The nanobody covers a surface of a DUF433 domain-containing protein from the Terrabacteria group that takes in several helices, neighbouring loops and a short strand near the C-terminus. The structures and outcomes described here are computed, so they are plausible predictions that no measurement has verified.

Target sequence: MPLPWIEKSQPEWNFLVSRPHKWRKQLYIKGTKIPASTVWSGTRTNKLTPEEAAENWDIPLKAVLEAIKYCEQNRDLLKMEALEERHLLEAAGIICEPEDSH

Starting nanobody: EVQLVESGGGLVQAGGFLRLSCELRGSTRIFKYMAWFRQAPGKEREFVAGMDSGGTTYEFVKGRFTISRDNAKSTVYLQMSSLKPEDTAIYFCARLDYDGSLLDPDDYDYWGRGTQVTVSS

Predicted structure:
């Protein structure tokens, strides 16, 4: 038998699970590789309604709503994960610059 | 559904310039990263440059390559300058939609077929 994908249920979340990752600790949308923060920040950045977000990522509306609630409750974790990713890129010699578009 | 089509490769003299294009076809789904990777014979694919859906670019400090896009044409570009023979490789456009590291080719969800760049001395 191949090793299964390991989701670990969380008692307080119906649509969020933990998954193994090198350094992320945040929860993921159940049955997917989508981190909760991807839904939360992508929805805000692209000004999507929750219904539009559910369509964009092909996930239940209730999963979107849980992801938003979870991310609002865990802002410090998400900030630290974003800083860790940036730090890893800078250590590899990568510079991050906003697009200069008009 | 999602297709990435590279073009613009070819033979160029050392010190020259080249612009690669990657046309995105299919899904309007929001992506996490678009990136260029390259693979020289006998080597693993390595990150060249990338960008996120918000337009932030990810390029090597003091690098010779810059990434840009034209949203009207759904196209991402790699501008290559001061080319050297060691830049000879197949250049791939790739797209990461879900979770993954910008720099890890194994995390990318969609790949183009690649375009050959050959730099002669």
């Amino acid at each position: 038998m191949p090793l299964p994908w390991i989701e670990k249920s969380q008692p307080e979340w119906n649509f969020l699970v933990s998954r193994p990752h090198k350094w992320r600790k945040q929860l993921y949308i159940k049955g997917t590789k989508i981190p909760a923060s991807t839904v939360w920040s992508g929805t805000r950045t692209n000004k999507l309604t929750p219904e539009e977000a559910a369509e964009n990522w092909d996930i239940p509306l209730k999963a979107v709503l849980e992801a938003i609630k979870y991310c609002e409750q865990n802002r410090d974790l998400l900030k630290m994960e974003a800083l860790e990713e940036r730090h890893l890129l800078e250590a590899a010699g990568i510079i991050c610059e906003p697009e200069d578009s008009h | 559904e999602v297709q990435l089509v590279e073009s613009g490769g070819g033979l160029v003299q050392a010190g020259g310039f080249l612009r690669l294009s990657c046309e995105l076809r299919g899904s309007t789904r929001i992506f996490k990263y678009m990136a260029w990777f390259r693979q020289a014979p006998g080597k693993e694919r390595e990150f060249v440059a990338g960008m996120d859906s918000g337009g932030t670019t990810y390029e090597f400090v003091k690098g010779r390559f810059t990434i840009s896009r034209d949203n009207a044409k759904s196209t991402v570009y790699l501008q290559m300058s001061s080319l050297k023979p060691e830049d000879t490789a197949i250049y791939f456009c790739a797209r990461l939609d879900y979770d993954g590291s910008l720099l890890d080719p194994d995390d990318y969800d969609y790949w183009g077929r690649g375009t050959q760049v050959t730099v002669s001395s």

Residues are numbered sequentially along each chain, rather than by an antibody scheme. Every substitution is in the binder, and each variant is built on and compared with the current lead, initially the starting nanobody.

In the T56R and G100R variant, the predicted interaction with the target is greatly weakened. In the lead, binder T56 in CDR2 rests against target C96, while binder G100 in CDR3 only grazes target E85. The long, charged arginines may be hard to accommodate, but the variant has no reliable bound arrangement, and neither substitution can be singled out.

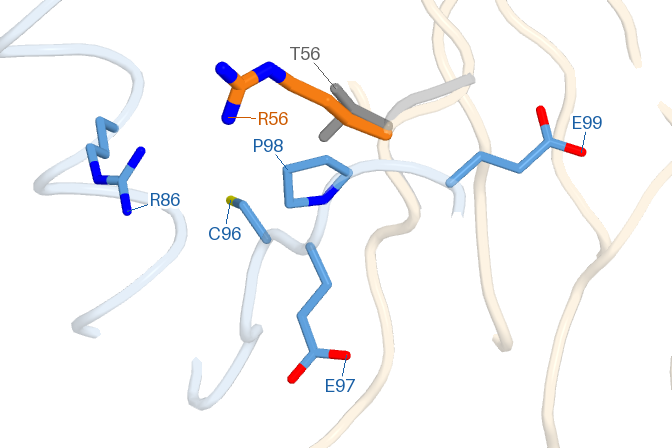
T56R is laid onto the earlier pose near target C96, E97 and P98, with the old side chain gray, the new one orange and target residues blue. In every panel, a dashed line is a polar contact in that particular model; the text counts only contacts that most of the models share.

Relative to the current lead, L103R is predicted to bind about the same. The CDR3 leucine lies against target L89 and I94; arginine keeps only the I94 contact, perhaps through its aliphatic stem. New contacts from binder I30 to target W57 and binder T56 to target E97 may offset the loss. The lead is unchanged.

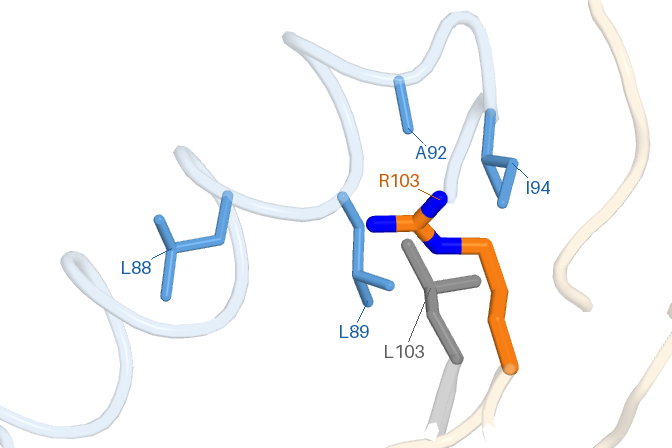
L103R is shown with target L89, A92 and I94.

When I30T and L102F are introduced, predicted binding declines sharply. Binder I30 in CDR1 sits against target N46 and N56, and binder L102 in CDR3 meets target L89. One side chain becomes smaller and more polar, the other bulkier. Either could spoil the fit, and the model cannot place this variant with confidence.

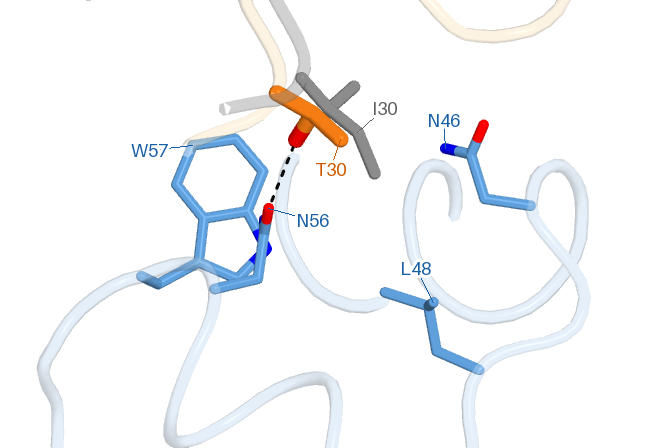
I30T is shown with target N46, L48, N56 and W57.

In the Y33N and D99L variant, the modelled interaction is much weaker. Binder Y33 in CDR1 hydrogen-bonds to target E85, while binder D99 in CDR3 forms a salt bridge with target R24 and a hydrogen bond with target Y28. Asparagine has less reach than tyrosine, and leucine can make neither polar interaction. No dependable pose emerges to separate these effects.

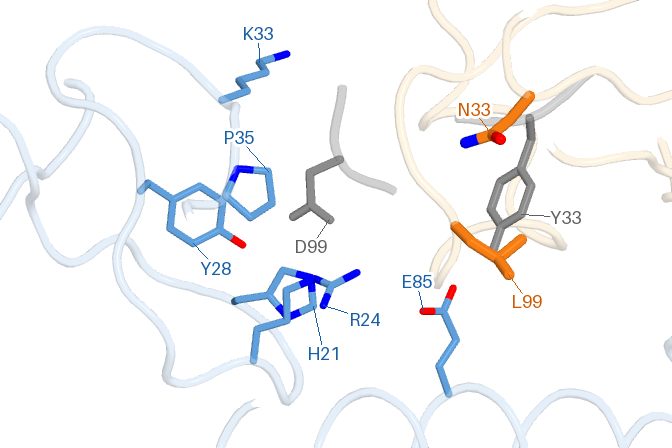
Y33N and D99L are laid onto the earlier pose near target R24, Y28 and E85.

Relative to the current lead, the Y33A and G55N variant is predicted to bind better, and it becomes the new lead. Alanine gives up the hydrogen bond to target E85. In CDR2, glycine offers only a backbone bond to target E99, whereas asparagine contacts target T45 and hydrogen-bonds to target N46 and E99, a good use of an amide that both donates and accepts. CDR1 also shifts: binder I30 loses its packing against target N46 and N56, and binder R29 gains a salt bridge with target E55. The improvement belongs to the pair.

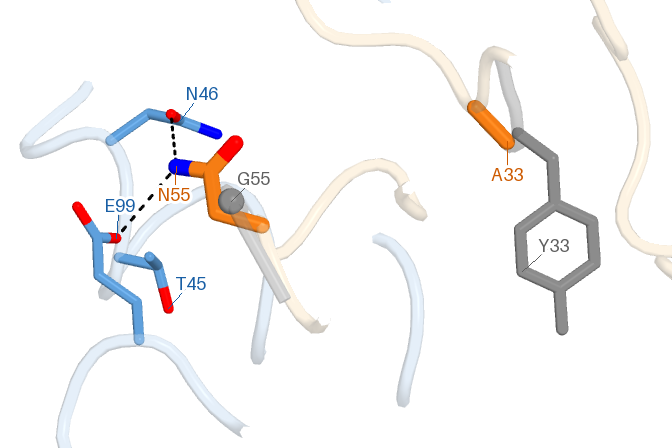
G55N and Y33A are shown with target T45, N46 and E99, the old binder laid onto the new pose.

When R29M is introduced, predicted binding falls steeply. In the lead, this CDR1 arginine forms salt bridges with target E55 and D58 and hydrogen-bonds to the backbone of target E55. Methionine is long but neutral, and the variant has no convincing pose. The acidic patch appears to need more than a flexible chain.

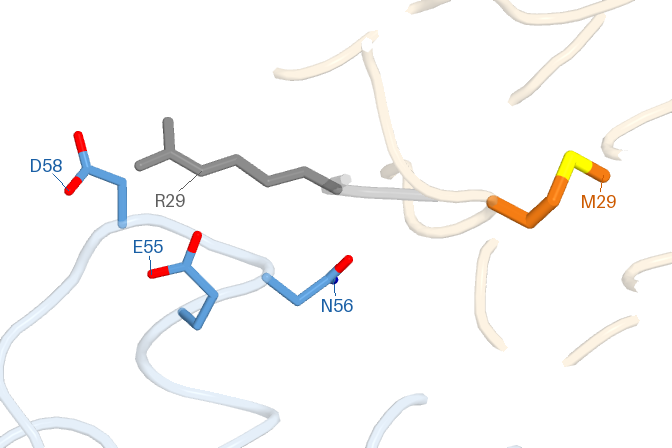
R29M is laid onto the earlier pose near target E55, N56 and D58.

In the I30K and N55D variant, the predicted interaction is severely weakened. Binder I30 bonds to target N56 through its backbone, and binder N55 hydrogen-bonds to target N46 and E99. Aspartate removes the amide donor and would put a negative charge beside target E99. Repulsion is plausible, but the pose is unresolved and the lysine may contribute.

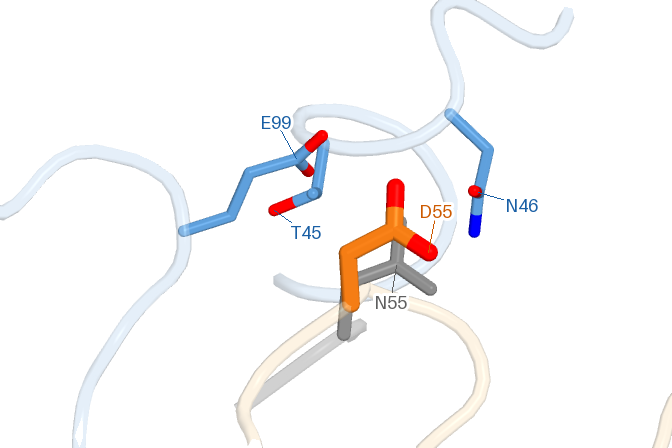
N55D is laid onto the earlier pose near target T45, N46 and E99.

Relative to the current lead, the F31Y and Y98L variant is expected to bind about equally well. Either aromatic ring at CDR1 position 31 lies against target N46, L48 and N56, and leucine at CDR3 position 98 keeps the tyrosine's contact with target I34. The preserved contacts fit the level outcome, although opposing effects could cancel. Neither substitution is carried into the lead.

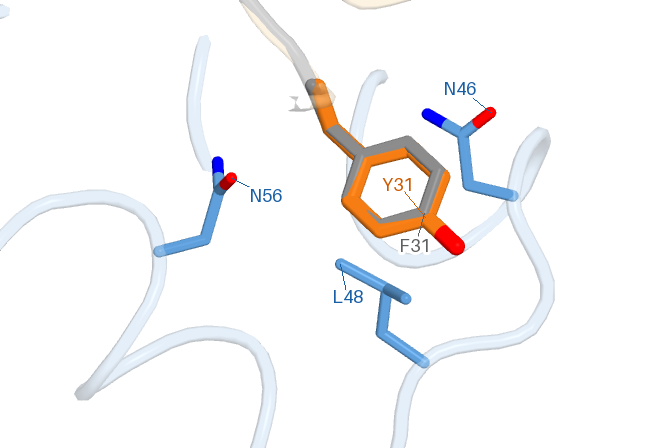
F31Y is shown with target N46, L48 and N56.

When T56I is introduced, binding is expected to decline. The binder's threonine fits along target C96, E97 and P98, while isoleucine touches target E99 instead. Nearby, binder T57 loses a hydrogen bond to the backbone of target E97, and binder V61 loses contact with target I95. The larger, nonpolar side chain seems to disturb the fit along the target strand.

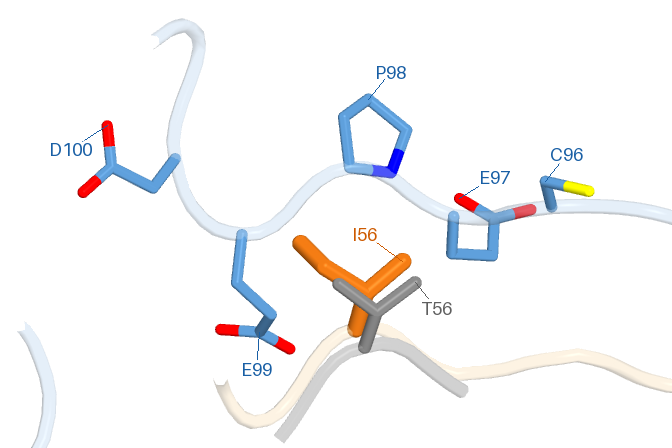
T56I is shown with target C96, E97, P98 and E99.

In the Y98M and D99E variant, the predicted interaction is roughly preserved, and the lead stays. Methionine contacts target T32 in place of I34. The glutamate lies against target K33 and P35 without the aspartate's salt bridge to target R24. That particular bridge appears dispensable here, perhaps because a negative charge remains near basic target residues.

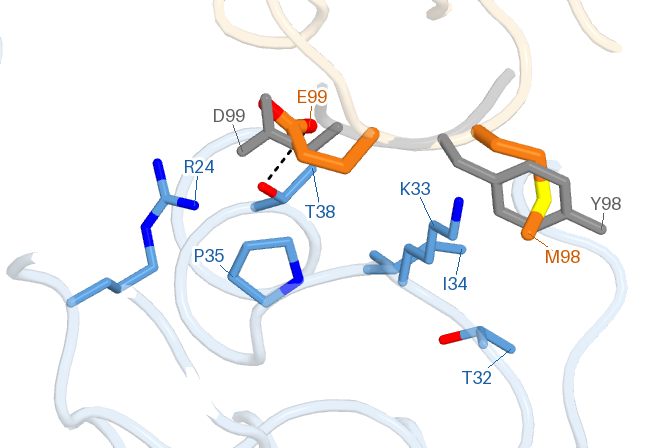
D99E and Y98M are shown with target R24, T32, K33, I34 and P35.

Relative to the current lead, the Y58E and Y98H variant is predicted to bind far worse. Binder Y58 in CDR2 covers target L89, I94 and C96, and binder Y98 meets target I34. No trustworthy pose is found. Since position 98 has tolerated other changes, a carboxylate on that hydrophobic patch is the likelier cause, though histidine is not tested alone.

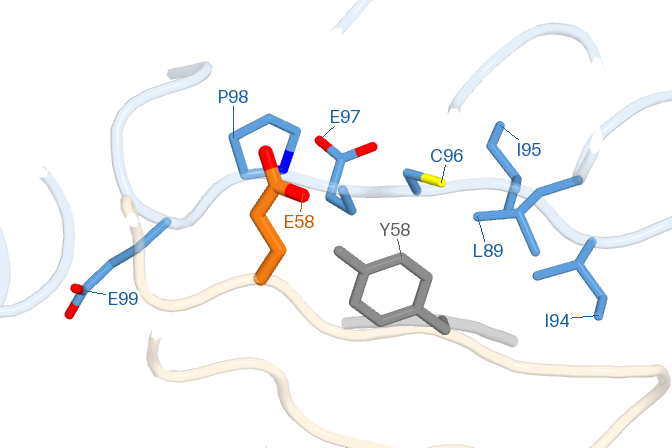
Y58E is laid onto the earlier pose near target L89, I94 and C96.

When F31L is introduced, predicted binding declines. Leucine retains the contacts with target N46 and L48 and the backbone bond to target N56, but no longer packs against N56. Binder R29 also loses its salt bridge with target E55. A broad, flat ring may seat CDR1 better than a branched aliphatic group.

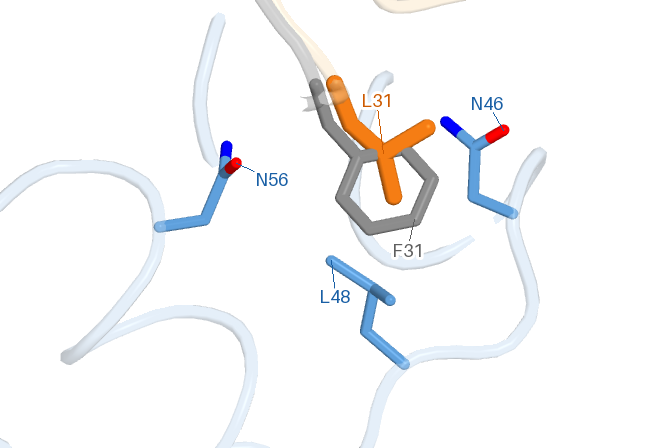
F31L is shown with target N46, L48 and N56.

In the variant with F31Y alone, the predicted interaction is strengthened, giving a new lead. Tyrosine makes the same contacts as phenylalanine with target N46, L48 and N56, so the local contacts do not explain the gain. Farther away, binder D99 recovers its hydrogen bond to target Y28. The earlier level result suggests that Y98L masks this benefit.

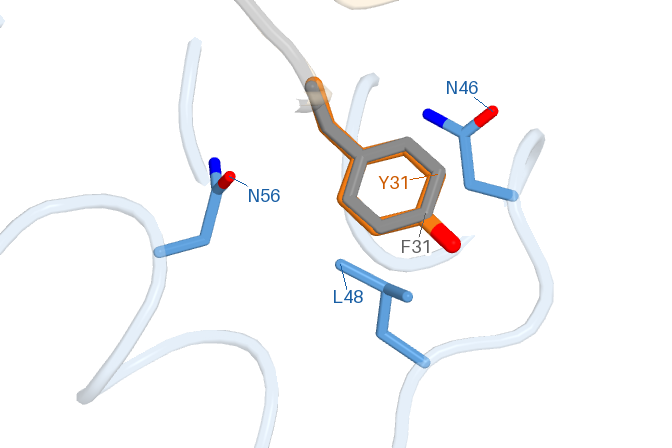
F31Y is shown beside target N46, L48 and N56.

Relative to the current lead, the S53Y and D99P variant is expected to bind much worse. Tyrosine at CDR2 position 53 keeps the backbone bond to target N46 and adds contact with target T38. Proline, lacking both a carboxylate and a backbone NH, touches target I34 and P35 but loses the aspartate's bonds to target R24, Y28 and K33. Binder K32 also leaves target N56. The polar losses could explain the decline, though the tyrosine may share responsibility.

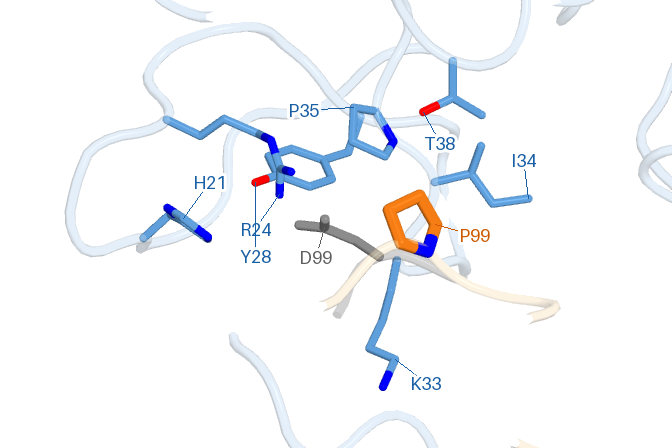
D99P is shown with target R24, Y28, K33, I34 and P35.

When R29H is introduced, modelled binding declines. Histidine keeps the hydrogen bond to the backbone of target E55 and the contact with target N56, but loses the salt bridges to target E55 and D58. Shorter and mostly neutral, it seems a partial substitute for arginine, retaining a donor that methionine lacks.

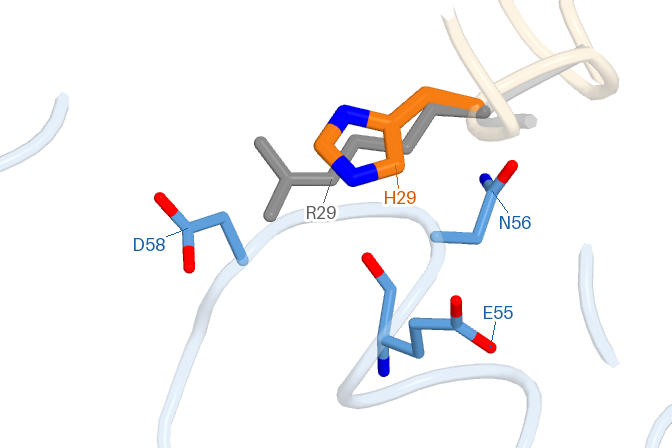
R29H is shown with target E55, N56 and D58.

In the D99I variant, the predicted interaction is greatly weakened. Isoleucine only brushes target T38, abandoning the aspartate's contacts with target R24, Y28, K33 and P35. This single substitution implicates position 99 directly. Together with the leucine, proline and glutamate variants, it suggests that this polar, basic site prefers an acidic partner.

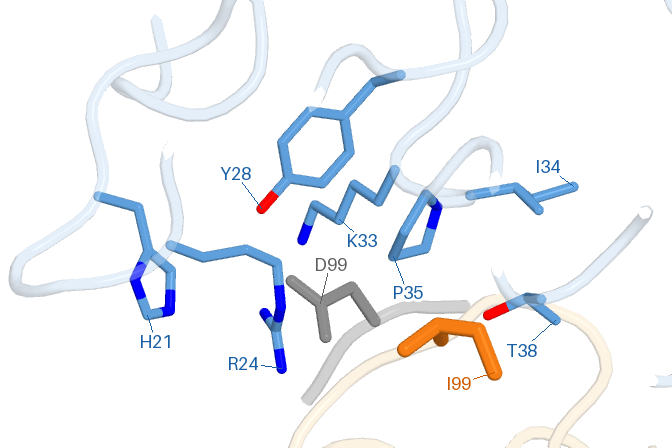
D99I is shown with target R24, Y28, K33, P35 and T38.

Relative to the current lead, the Y31F and N55G variant is predicted to bind far worse. Phenylalanine preserves the contacts at position 31, but glycine loses the hydrogen bonds to target N46 and E99, and binder R29 loses its bridge to target E55. The earlier lead with phenylalanine and N55 trails by less, suggesting that the asparagine matters in its own right.

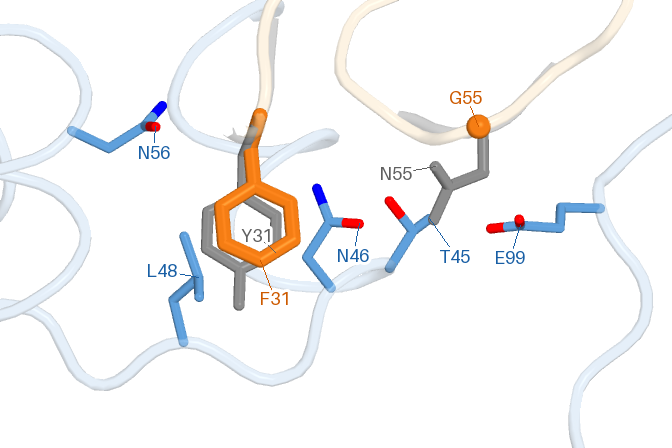
Y31F and N55G are shown with target T45, N46, L48, N56 and E99.

The best design overall carries F31Y, Y33A and G55N. It is predicted to bind far better than the starting nanobody, with moderate confidence in its interface.

Final sequence: EVQLVESGGGLVQAGGFLRLSCELRGSTRIYKAMAWFRQAPGKEREFVAGMDSGNTTYEFVKGRFTISRDNAKSTVYLQMSSLKPEDTAIYFCARLDYDGSLLDPDDYDYWGRGTQVTVSS

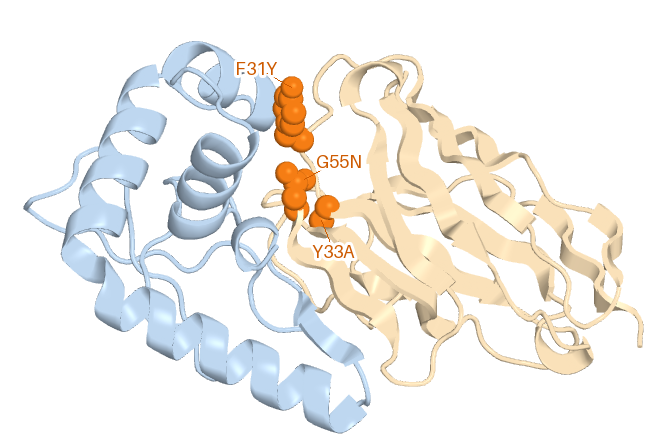
The final complex shows the target in pale blue, the binder in pale orange and the side chains changed from the start as orange spheres.

The predictions favor a binder with complementary charges: arginine at position 29 for target E55 and D58, and an acid at 99 near target R24, Y28 and K33. They favor an aromatic ring at 31, preferably tyrosine, against target N46, L48 and N56, and asparagine at 55 between target N46 and E99. Along the target strand, the favored arrangement has a small threonine at 56, backbone bonds from binder T57, E59 and V61, and binder Y58 covering target L89, I94 and C96. Positions 98 and 103 appear more tolerant. The predictions argue against losing the charge at 29, nonpolar residues at 99 and extra bulk at 56. Acids at 55 or 58 also look unfavorable, though that evidence comes only from paired substitutions.